A nanobody against an archaeal 6-pyruvoyl tetrahydropterin synthase family protein

The starting design was a 121-residue nanobody that lay with all three CDR loops against a 6-pyruvoyl tetrahydropterin synthase family protein from a Thermoplasmatota archaeon. All structures and binding effects described here came from computer prediction, not laboratory tests.

Target sequence: MNSIRLELDGWEKSITFSACHILPGHEKCGRMHGHNYAIHLRIEGEPKGKGVVYDFVPIKTKLKEIAERFDHGVLIPAGSENVNIKEDEVLFEIEEDRYIFPKTDSIIMDLERTTAEYLAKYILEKIIEEMRFPDNIKAVEIGVDESRGQGAWARRELDE

Starting binder, numbered sequentially rather than by an antibody scheme: QVQLVESGGRLVQTGGSLRLSCAASGDTSLVVAFGWFRQAPGKEREFVAAILRRTRKPYYADSVAGRFTISRDNAKNTVALQMNSLKPEDTAIYYCAALLQVGRSNIYDYWGQGTQVTVSS

In silico complex, binder last:
């Protein structure tokens, strides 16, 4: 059967956030820096009654909520060995350097790294867990750009 | 909705060991971490340990580090707290809790009813 692909472009739909992070072990990205991110969506499926594949409104709303949650924060990979989360602050240690962030500025994420690849997988998993997809939807993809034209994509096949 | 039920609290002697268990039910897909807290009479509830749902990285309060071990059994959807080298200061009601990540809030939204641990001298 032939599937139809639906797309949301995060840049064009303002599904964006500004955040900073540190990538341990990376030459340049190992220093504290930031990006303007965009979150993209692709949904693959077959049309159902009235010729509609999927209603974008709920998932677009969810993606904007996720982007807003991350916006103006420090992305903290809580699963990283470099991170220690305390009562009022987050400690990020890389070799001799210590970064201390207020917990209120920190976006605590249950992942090991904050690369575009990890962020895309993380957001995709959240969408799959938080939303329900009708049985005509075959796949869902999330893209995360660190700048226009540069990012990573994650895909989940929805069986049967 | 997440429901949490603790078990395993009892009377033990100083230096002894005890394993607490917390059974989680309902939709746990939104849970970021499972935690253990404790409250002694006349004191505020305090953090003991937590374990991340996805990465399984544990976190411990300084007062229990090296003595307590938190773990998770995915097959039974349970969270355990192994408590070794128990001291009278560990006497408290122990609560299991679940953290949902809601924006920048780090609020534990769901709590069990608690299980009593008493450490005798």
């Amino acid at each position: 059967m032939n599937s139809i692909r639906l797309e949301l472009d995060g840049w064009e739909k303002s599904i964006t956030f500004s955040a900073c992070h540190i990538l341990p072990g990376h030459e340049k990205c190992g220093r504290m820096h930031g990006h303007n991110y965009a979150i993209h969506l692709r949904i693959e499926g077959e049309p159902k009654g009235k010729g509609v594949v999927y209603d974008f409104v709920p998932i677009k709303t969810k993606l904007k909520e996720i982007a807003e949650r991350f916006d103006h924060g420090v992305l903290i990979p809580a699963g990283s060995e470099n991170v220690n989360i305390k009562e009022d602050e987050v400690l990020f240690e890389i070799e001799e350097d210590r970064y201390i962030f207020p917990k209120t500025d920190s976006i605590i994420m249950d992942l090991e790294r904050t690369t575009a690849e990890y962020l895309a997988k993380y957001i995709l998993e959240k969408i799959i867990e938080e939303m329900r997809f009708p049985d005509n939807i075959k796949a869902v993809e999330i893209g995360v750009d660190e700048s226009r034209g540069q990012g990573a994509w994650a895909r989940r096949e929805l069986d049967e | 909705q997440v429901q949490l039920v603790e078990s395993g609290g009892r009377l033990v002697q100083t230096g002894g060991s005890l394993r607490l268990s917390c059974a989680a039910s309902g939709d746990t897909s939104l849970v970021v971490a499972f935690g253990w807290f404790r409250q002694a009479p006349g004191k505020e509830r305090e953090f003991v340990a937590a374990i991340l749902r996805r990465t399984r990285k544990p976190y411990y309060a300084d007062s229990v580090a090296g003595r307590f071990t938190i773990s998770r059994d995915n097959a039974k959807n349970t969270v355990a707290l192994q408590m070794n080298s128990l001291k009278p200061e560990d006497t408290a009601i122990y609560y299991c809790a679940a953290l949902l990540q809601v924006g920048r809030s780090n609020i534990y939204d769901y709590w069990g009813q608690g299980t009593q641990v008493t450490v005798s001298s």

In CDR2, the backbones of R53, R54 and T55 hydrogen-bonded to target D110, while R53 and R54 formed salt bridges with target E129 and E125. Binder K57 and Y59 followed the target stretch from A78 to I85. In CDR1, S29 and L30 rested against target E129 and E130, and in CDR3, Q101 reached target Y122 and R104 reached target D71, H72 and I107. Each candidate was built on and compared with the reference, the best design up to that point.

The first candidate carried A33L in CDR1, and its predicted hold on the target was tighter. Neither side chain kept a lasting contact with the target, and binder S29, T55 and K57 each gave up an interaction, so the contacts did not explain the gain. This candidate became the reference.

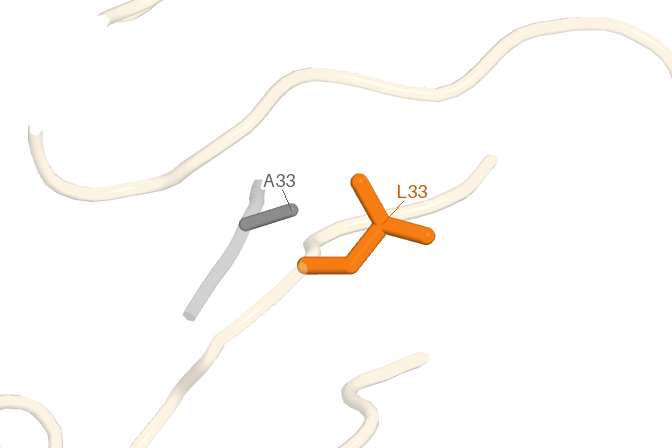
A33L, with no target residue near enough to draw; close-ups show the old side chain in gray, the new in orange and target residues in blue. Here and below, any dashes link polar atoms that lie close in one sampled model; a bond that most other predictions lack is treated as absent in the text.

L99N/S105N in CDR3 was evaluated for its effect on binding, and the prediction was unfavorable. Position 99 stayed clear of the target and N105 only grazed target T104. Binder V102 gained contact with target I108, but binder N106 lost its hydrogen bond to the backbone of target K103, a possible cost that could not be assigned to either replacement.

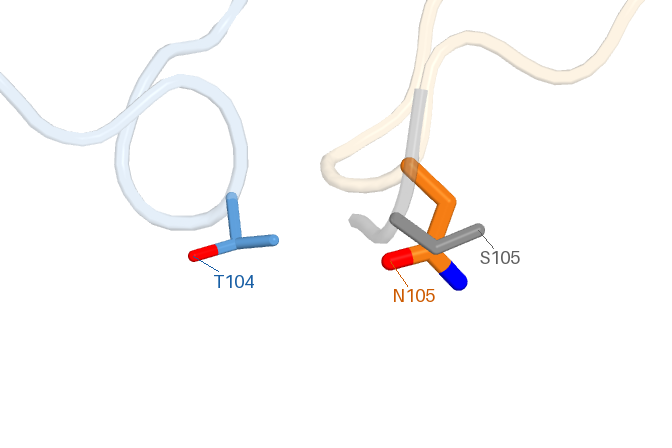
S105N beside target T104.

According to the structural model, R54P in CDR2 greatly decreased binding. Arginine had hydrogen-bonded to target D110 through its backbone and formed a salt bridge with target E112; with proline, the binder could not be placed reliably. Proline lacks an amide hydrogen and restricts the backbone, so it probably disrupted the loop's grip on D110.

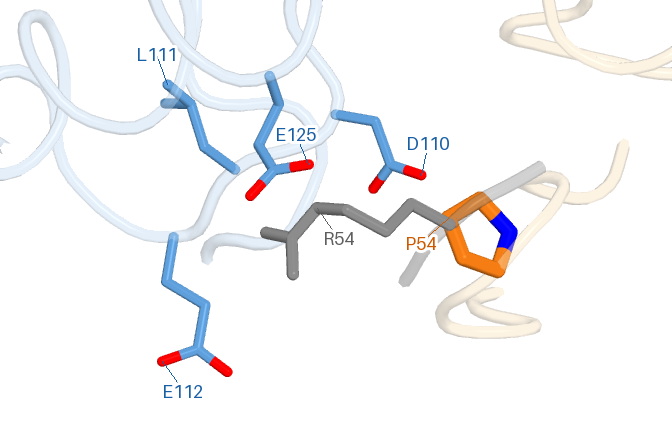
R54P with target D110, L111, E112 and E125.

With R54D at the same position, engagement was expected to be enhanced. Aspartate kept the backbone bond to target D110, although it gave up the salt bridge and brought like charges together. Binder K57 regained a hydrogen bond to the backbone of target A78, and Q101 gained one to target Y122. The benefit may have come from how the surrounding loops settled, since charge alone argued against it. R54D was carried forward.

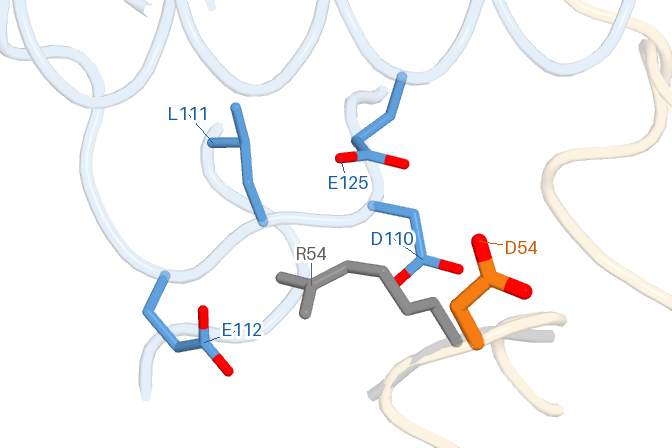
R54D with target D110, L111, E112 and E125.

In silico, the affinity of Y59N in CDR2 was on par with the reference. Tyrosine had hydrogen-bonded to the backbone of target A78 and lain against N84 and I85; asparagine touched I85 and bonded to its backbone. Binder K57 lost bonds to target A78 and S80, while framework F47 gained one to target E87. These exchanges apparently balanced, and Y59 stayed.

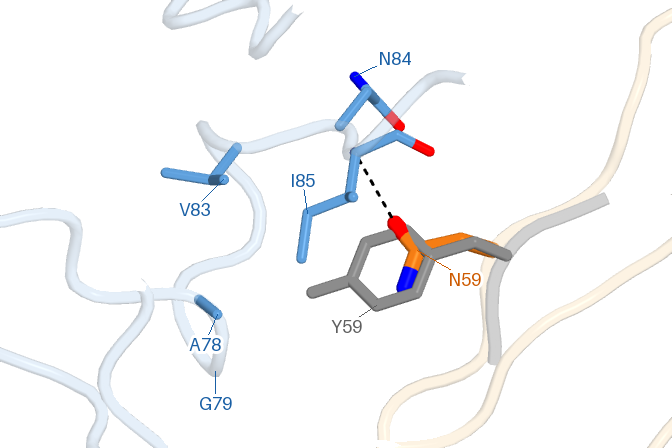
Y59N with target A78, G79, V83, N84 and I85.

The next candidate, L33T/R104P, had a looser predicted hold. Binder L33 had brushed target I85 and I108, and binder R104 had skimmed several target residues, including D71 and H72. Neither new side chain kept a lasting contact, and binder N106 left target K103. Shorter side chains or a stiffer CDR3 could have been responsible.

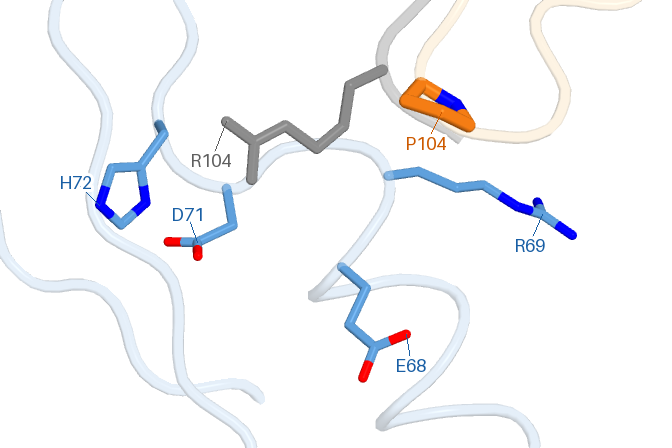
R104P with target E68, R69, D71 and H72.

For L33M/Y59L, the computed effect on binding was unfavorable. Both new side chains lay against target I85, but leucine lacked tyrosine's contacts with A78 and N84. Binder L30 also left target E130, and K57 and Q101 lost bonds to the target backbone. Closer contact at I85 apparently did not repay these wider losses.

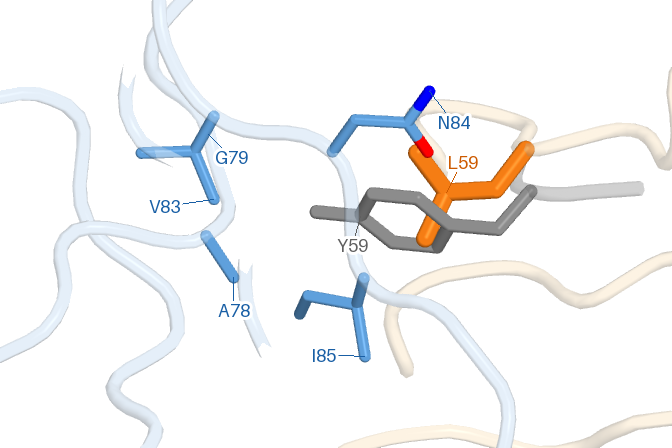
Y59L with target A78, G79, V83, N84 and I85.

The model indicated that R53L/R104K left binding about the same. Leucine kept the backbone bond to target D110, shedding both the salt bridge to E129 and a like-charge approach to K126. Lysine only grazed target T104. Binder Q101 gained contacts with target I107 and I108, while binder L30 and N106 lost some. The backbone at 53 thus seemed more important than its charge, and the reference stood.

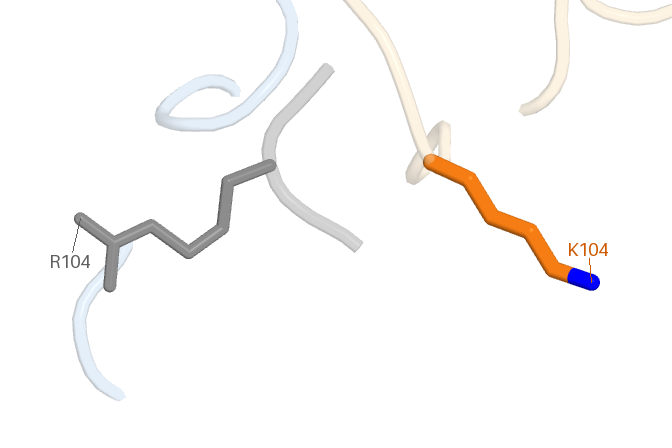
R104K, with the old binder laid onto the new pose and no target residue near enough to draw.

If the binder took on D54Y, the model expected engagement to be impaired. Tyrosine preserved the backbone bond to target D110 and removed the like-charge pairing, yet added no contact, and binder K57 lost its bond to target A78. As with the arginine before it, a large side chain may have seated the loop less well than aspartate did.

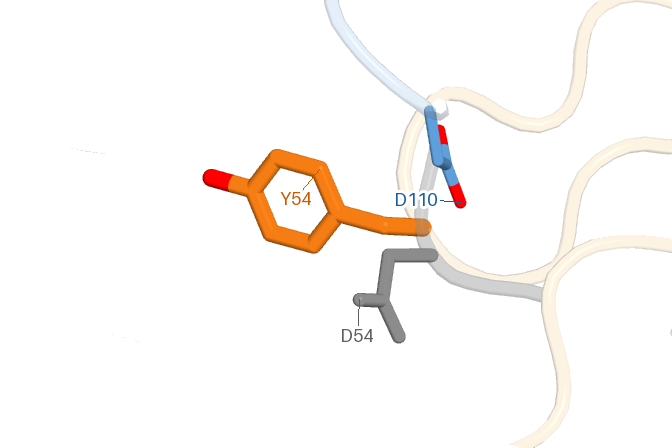
D54Y beside target D110.

The computed affinity of Y59F/V102T improved over the reference. Phenylalanine gave up the hydroxyl's bond to target A78 but lay against A78, N84 and I85. In CDR3, T102 brushed target R69, where valine had made no lasting contact, and framework D62 gained a salt bridge with target K86. A nonpolar ring plausibly suited this patch, although credit belonged to the pair, and both were kept.

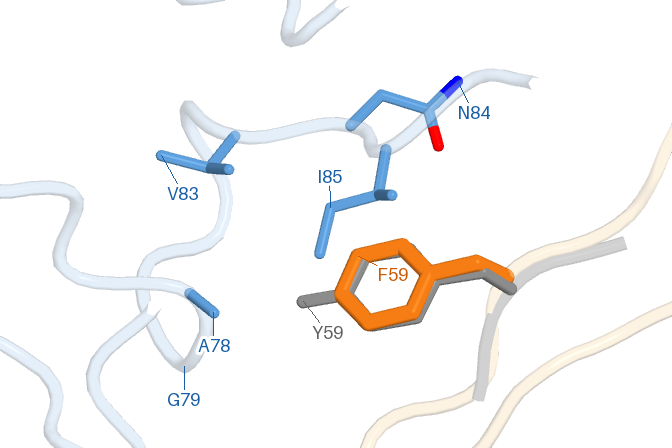
Y59F with target A78, G79, V83, N84 and I85.

F59Y/T102I gave a looser predicted hold. The restored hydroxyl bonded again to the backbone of target A78, isoleucine brushed target R69 as threonine had, and binder R104 gained contact with target I107. The contacts offered no explanation for the decline, but an added hydrogen bond did not guarantee improvement.

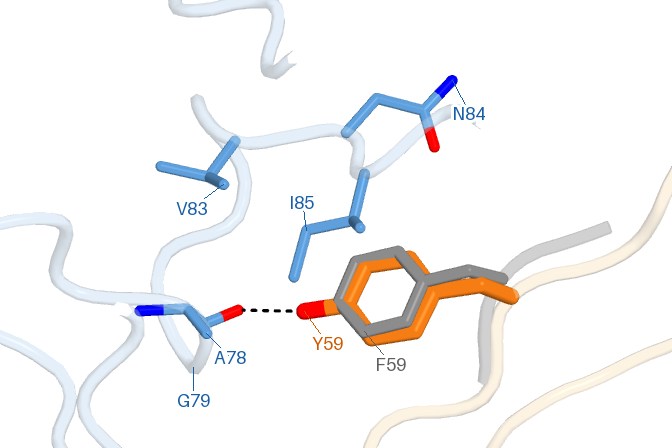
F59Y with target A78, G79, V83, N84 and I85.

When L99M/D109Q in CDR3 was evaluated, the binding prediction was favorable. Methionine reached lightly to target K103 and I108, which leucine had not, while position 109 stayed clear of the target. Binder Q101 lost a bond to target R69, but binder R104 settled against target G73 and D105 and bonded to the backbone of target T104. The pair may have helped indirectly by reseating CDR3, and it entered the reference.

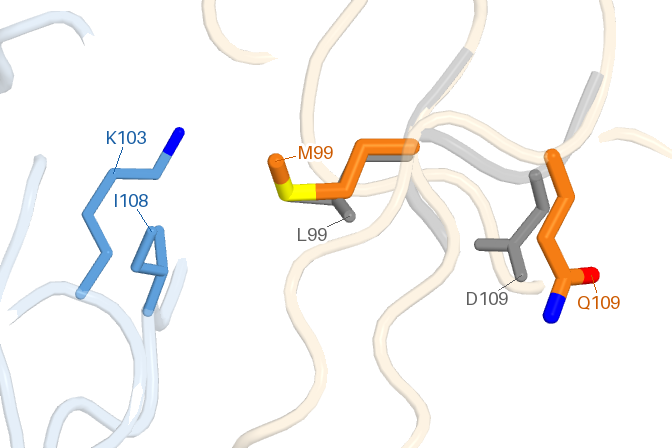
L99M and D109Q with target K103 and I108.

According to the model, L30I in CDR1 decreased binding. Leucine had rested against target E130, whereas isoleucine, which branches closer to the backbone, made no lasting contact. Binder R104 also shifted toward target D71, leaving G73 and losing a salt bridge with D105. Side-chain shape at this edge seemed to matter well beyond CDR1.

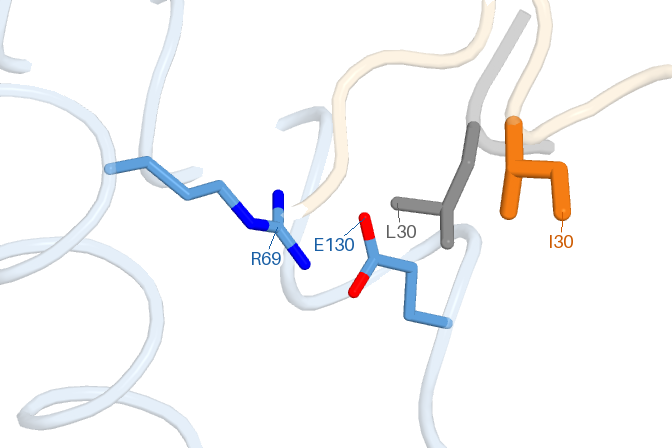
L30I with target R69 and E130.

With V32L/L33I in CDR1, engagement was likely to be impaired, by the model's estimate. L32 extended valine's contact with target I108 to D110, and I33 brushed target I85 and I108 as before. Binder Q101, however, lost its bond to target I108 and its packing with Y122, and R104 left target G73. The altered shapes may have crowded CDR3.

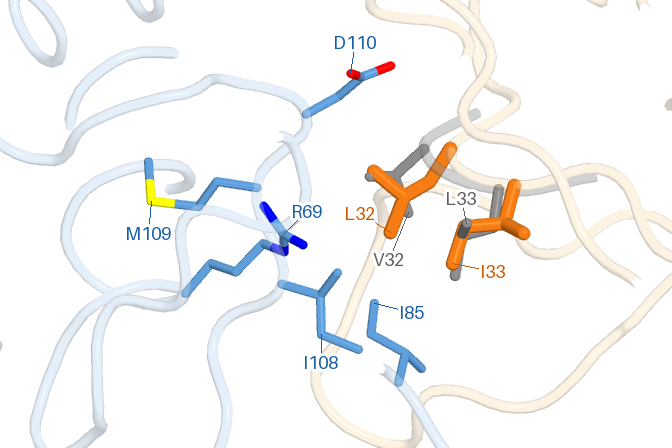
V32L and L33I with target R69, I85, I108, M109 and D110.

In silico, the affinity of S29D in CDR1 declined relative to the reference. Serine had lightly met target K126, E129 and E130; aspartate grazed only E129. Repulsion from the glutamates was a plausible cause, and binder Q101 and R104 again lost their packing with target Y122 and G73.

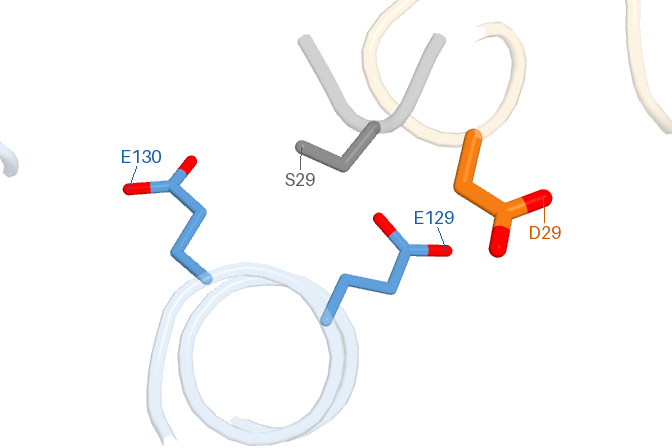
S29D with target E129 and E130.

The candidate bearing L30T/L52V had a looser predicted hold. Threonine lost leucine's contact with target E130. In CDR2, V52 still met target A78 and D110, but despite small gains nearby, binder R53 lost its backbone bond to D110, and K57 and F59 lost contacts with A78. Either shortened side chain might have unsettled the fit.

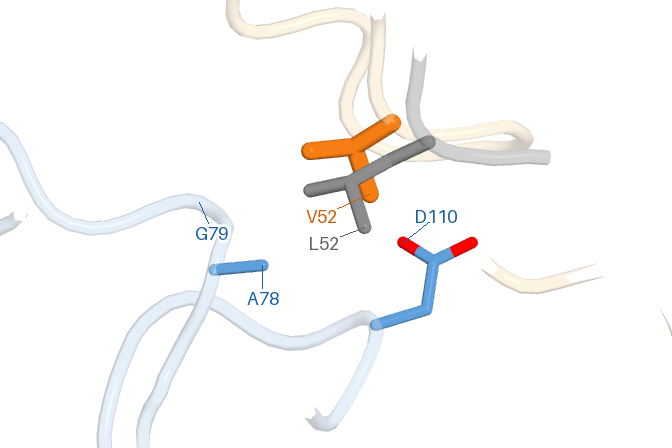
L52V with target A78, G79 and D110.

For V32Q, the computed effect on binding was unfavorable. Valine's close fit against target I108 gave way to glancing contacts with I108, M109, D110 and Y122. Although CDR2 gained some contacts, binder Q101 lost both its bond and its packing with target Y122. A longer, polar side chain probably suited this nonpolar spot poorly.

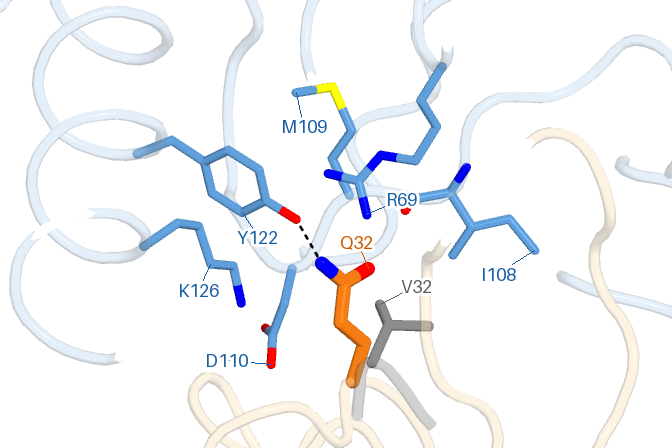
V32Q with target R69, I108, M109, D110, Y122 and K126.

The structural model indicated that L30Y/F59Y decreased binding. Y30 kept the contact with target E130, and Y59 bonded to the backbone of target A78. However, binder F47 left target E87, and binder R104 lost contacts with target G73 and T104. Those losses may explain the result, though neither tyrosine could be singled out.

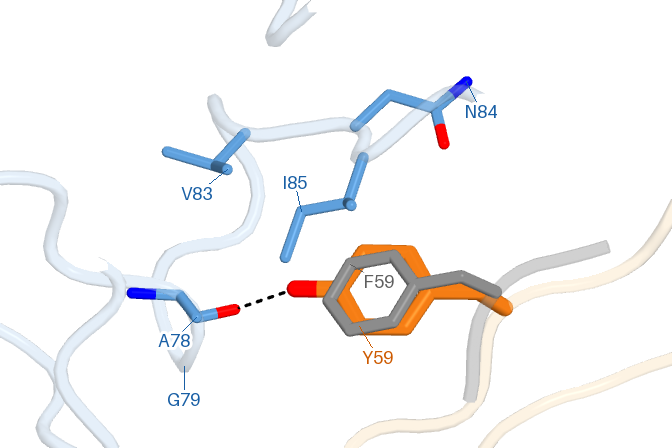
F59Y with target A78, G79, V83, N84 and I85.

The best design overall carried A33L/R54D/Y59F/L99M/V102T/D109Q. It was predicted to bind far better than the start, with a confidently modelled interface.

Final binder: QVQLVESGGRLVQTGGSLRLSCAASGDTSLVVLFGWFRQAPGKEREFVAAILRDTRKPFYADSVAGRFTISRDNAKNTVALQMNSLKPEDTAIYYCAAMLQTGRSNIYQYWGQGTQVTVSS

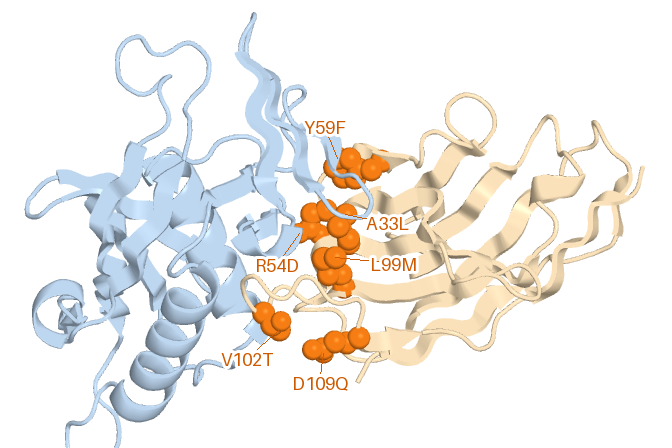
The whole final complex, with the target in pale blue, the binder in pale orange and side chains that differ from the start as orange spheres.

The predictions favored a binder that gripped target D110 with the backbone of positions 53 to 55 and the T55 hydroxyl, flanked by L52. Aspartate was preferred at 54, and proline there was the clearest thing to avoid. Along target A78 to I85, the favored arrangement had K57 bonding to the backbone and a phenylalanine ring at 59, introduced alongside T102, with framework F47 and D62 meeting target E87 and K86.

In CDR1, the predictions favored compact, nonpolar V32 against target I108, leucine at 30 against target E130, and leucine at 33. Acid at 29, isoleucine at 30 and glutamine at 32 each fared worse. In CDR3, the favored design used long or polar side chains, with M99 and Q109 in the background: binder Q101 bonded to target I108 and Y122, binder R104 to target H72, T104 and D105, and binder N106 to the backbone of target K103 and S106. Replacements that gained a local contact while dislodging these were generally predicted to bind less well.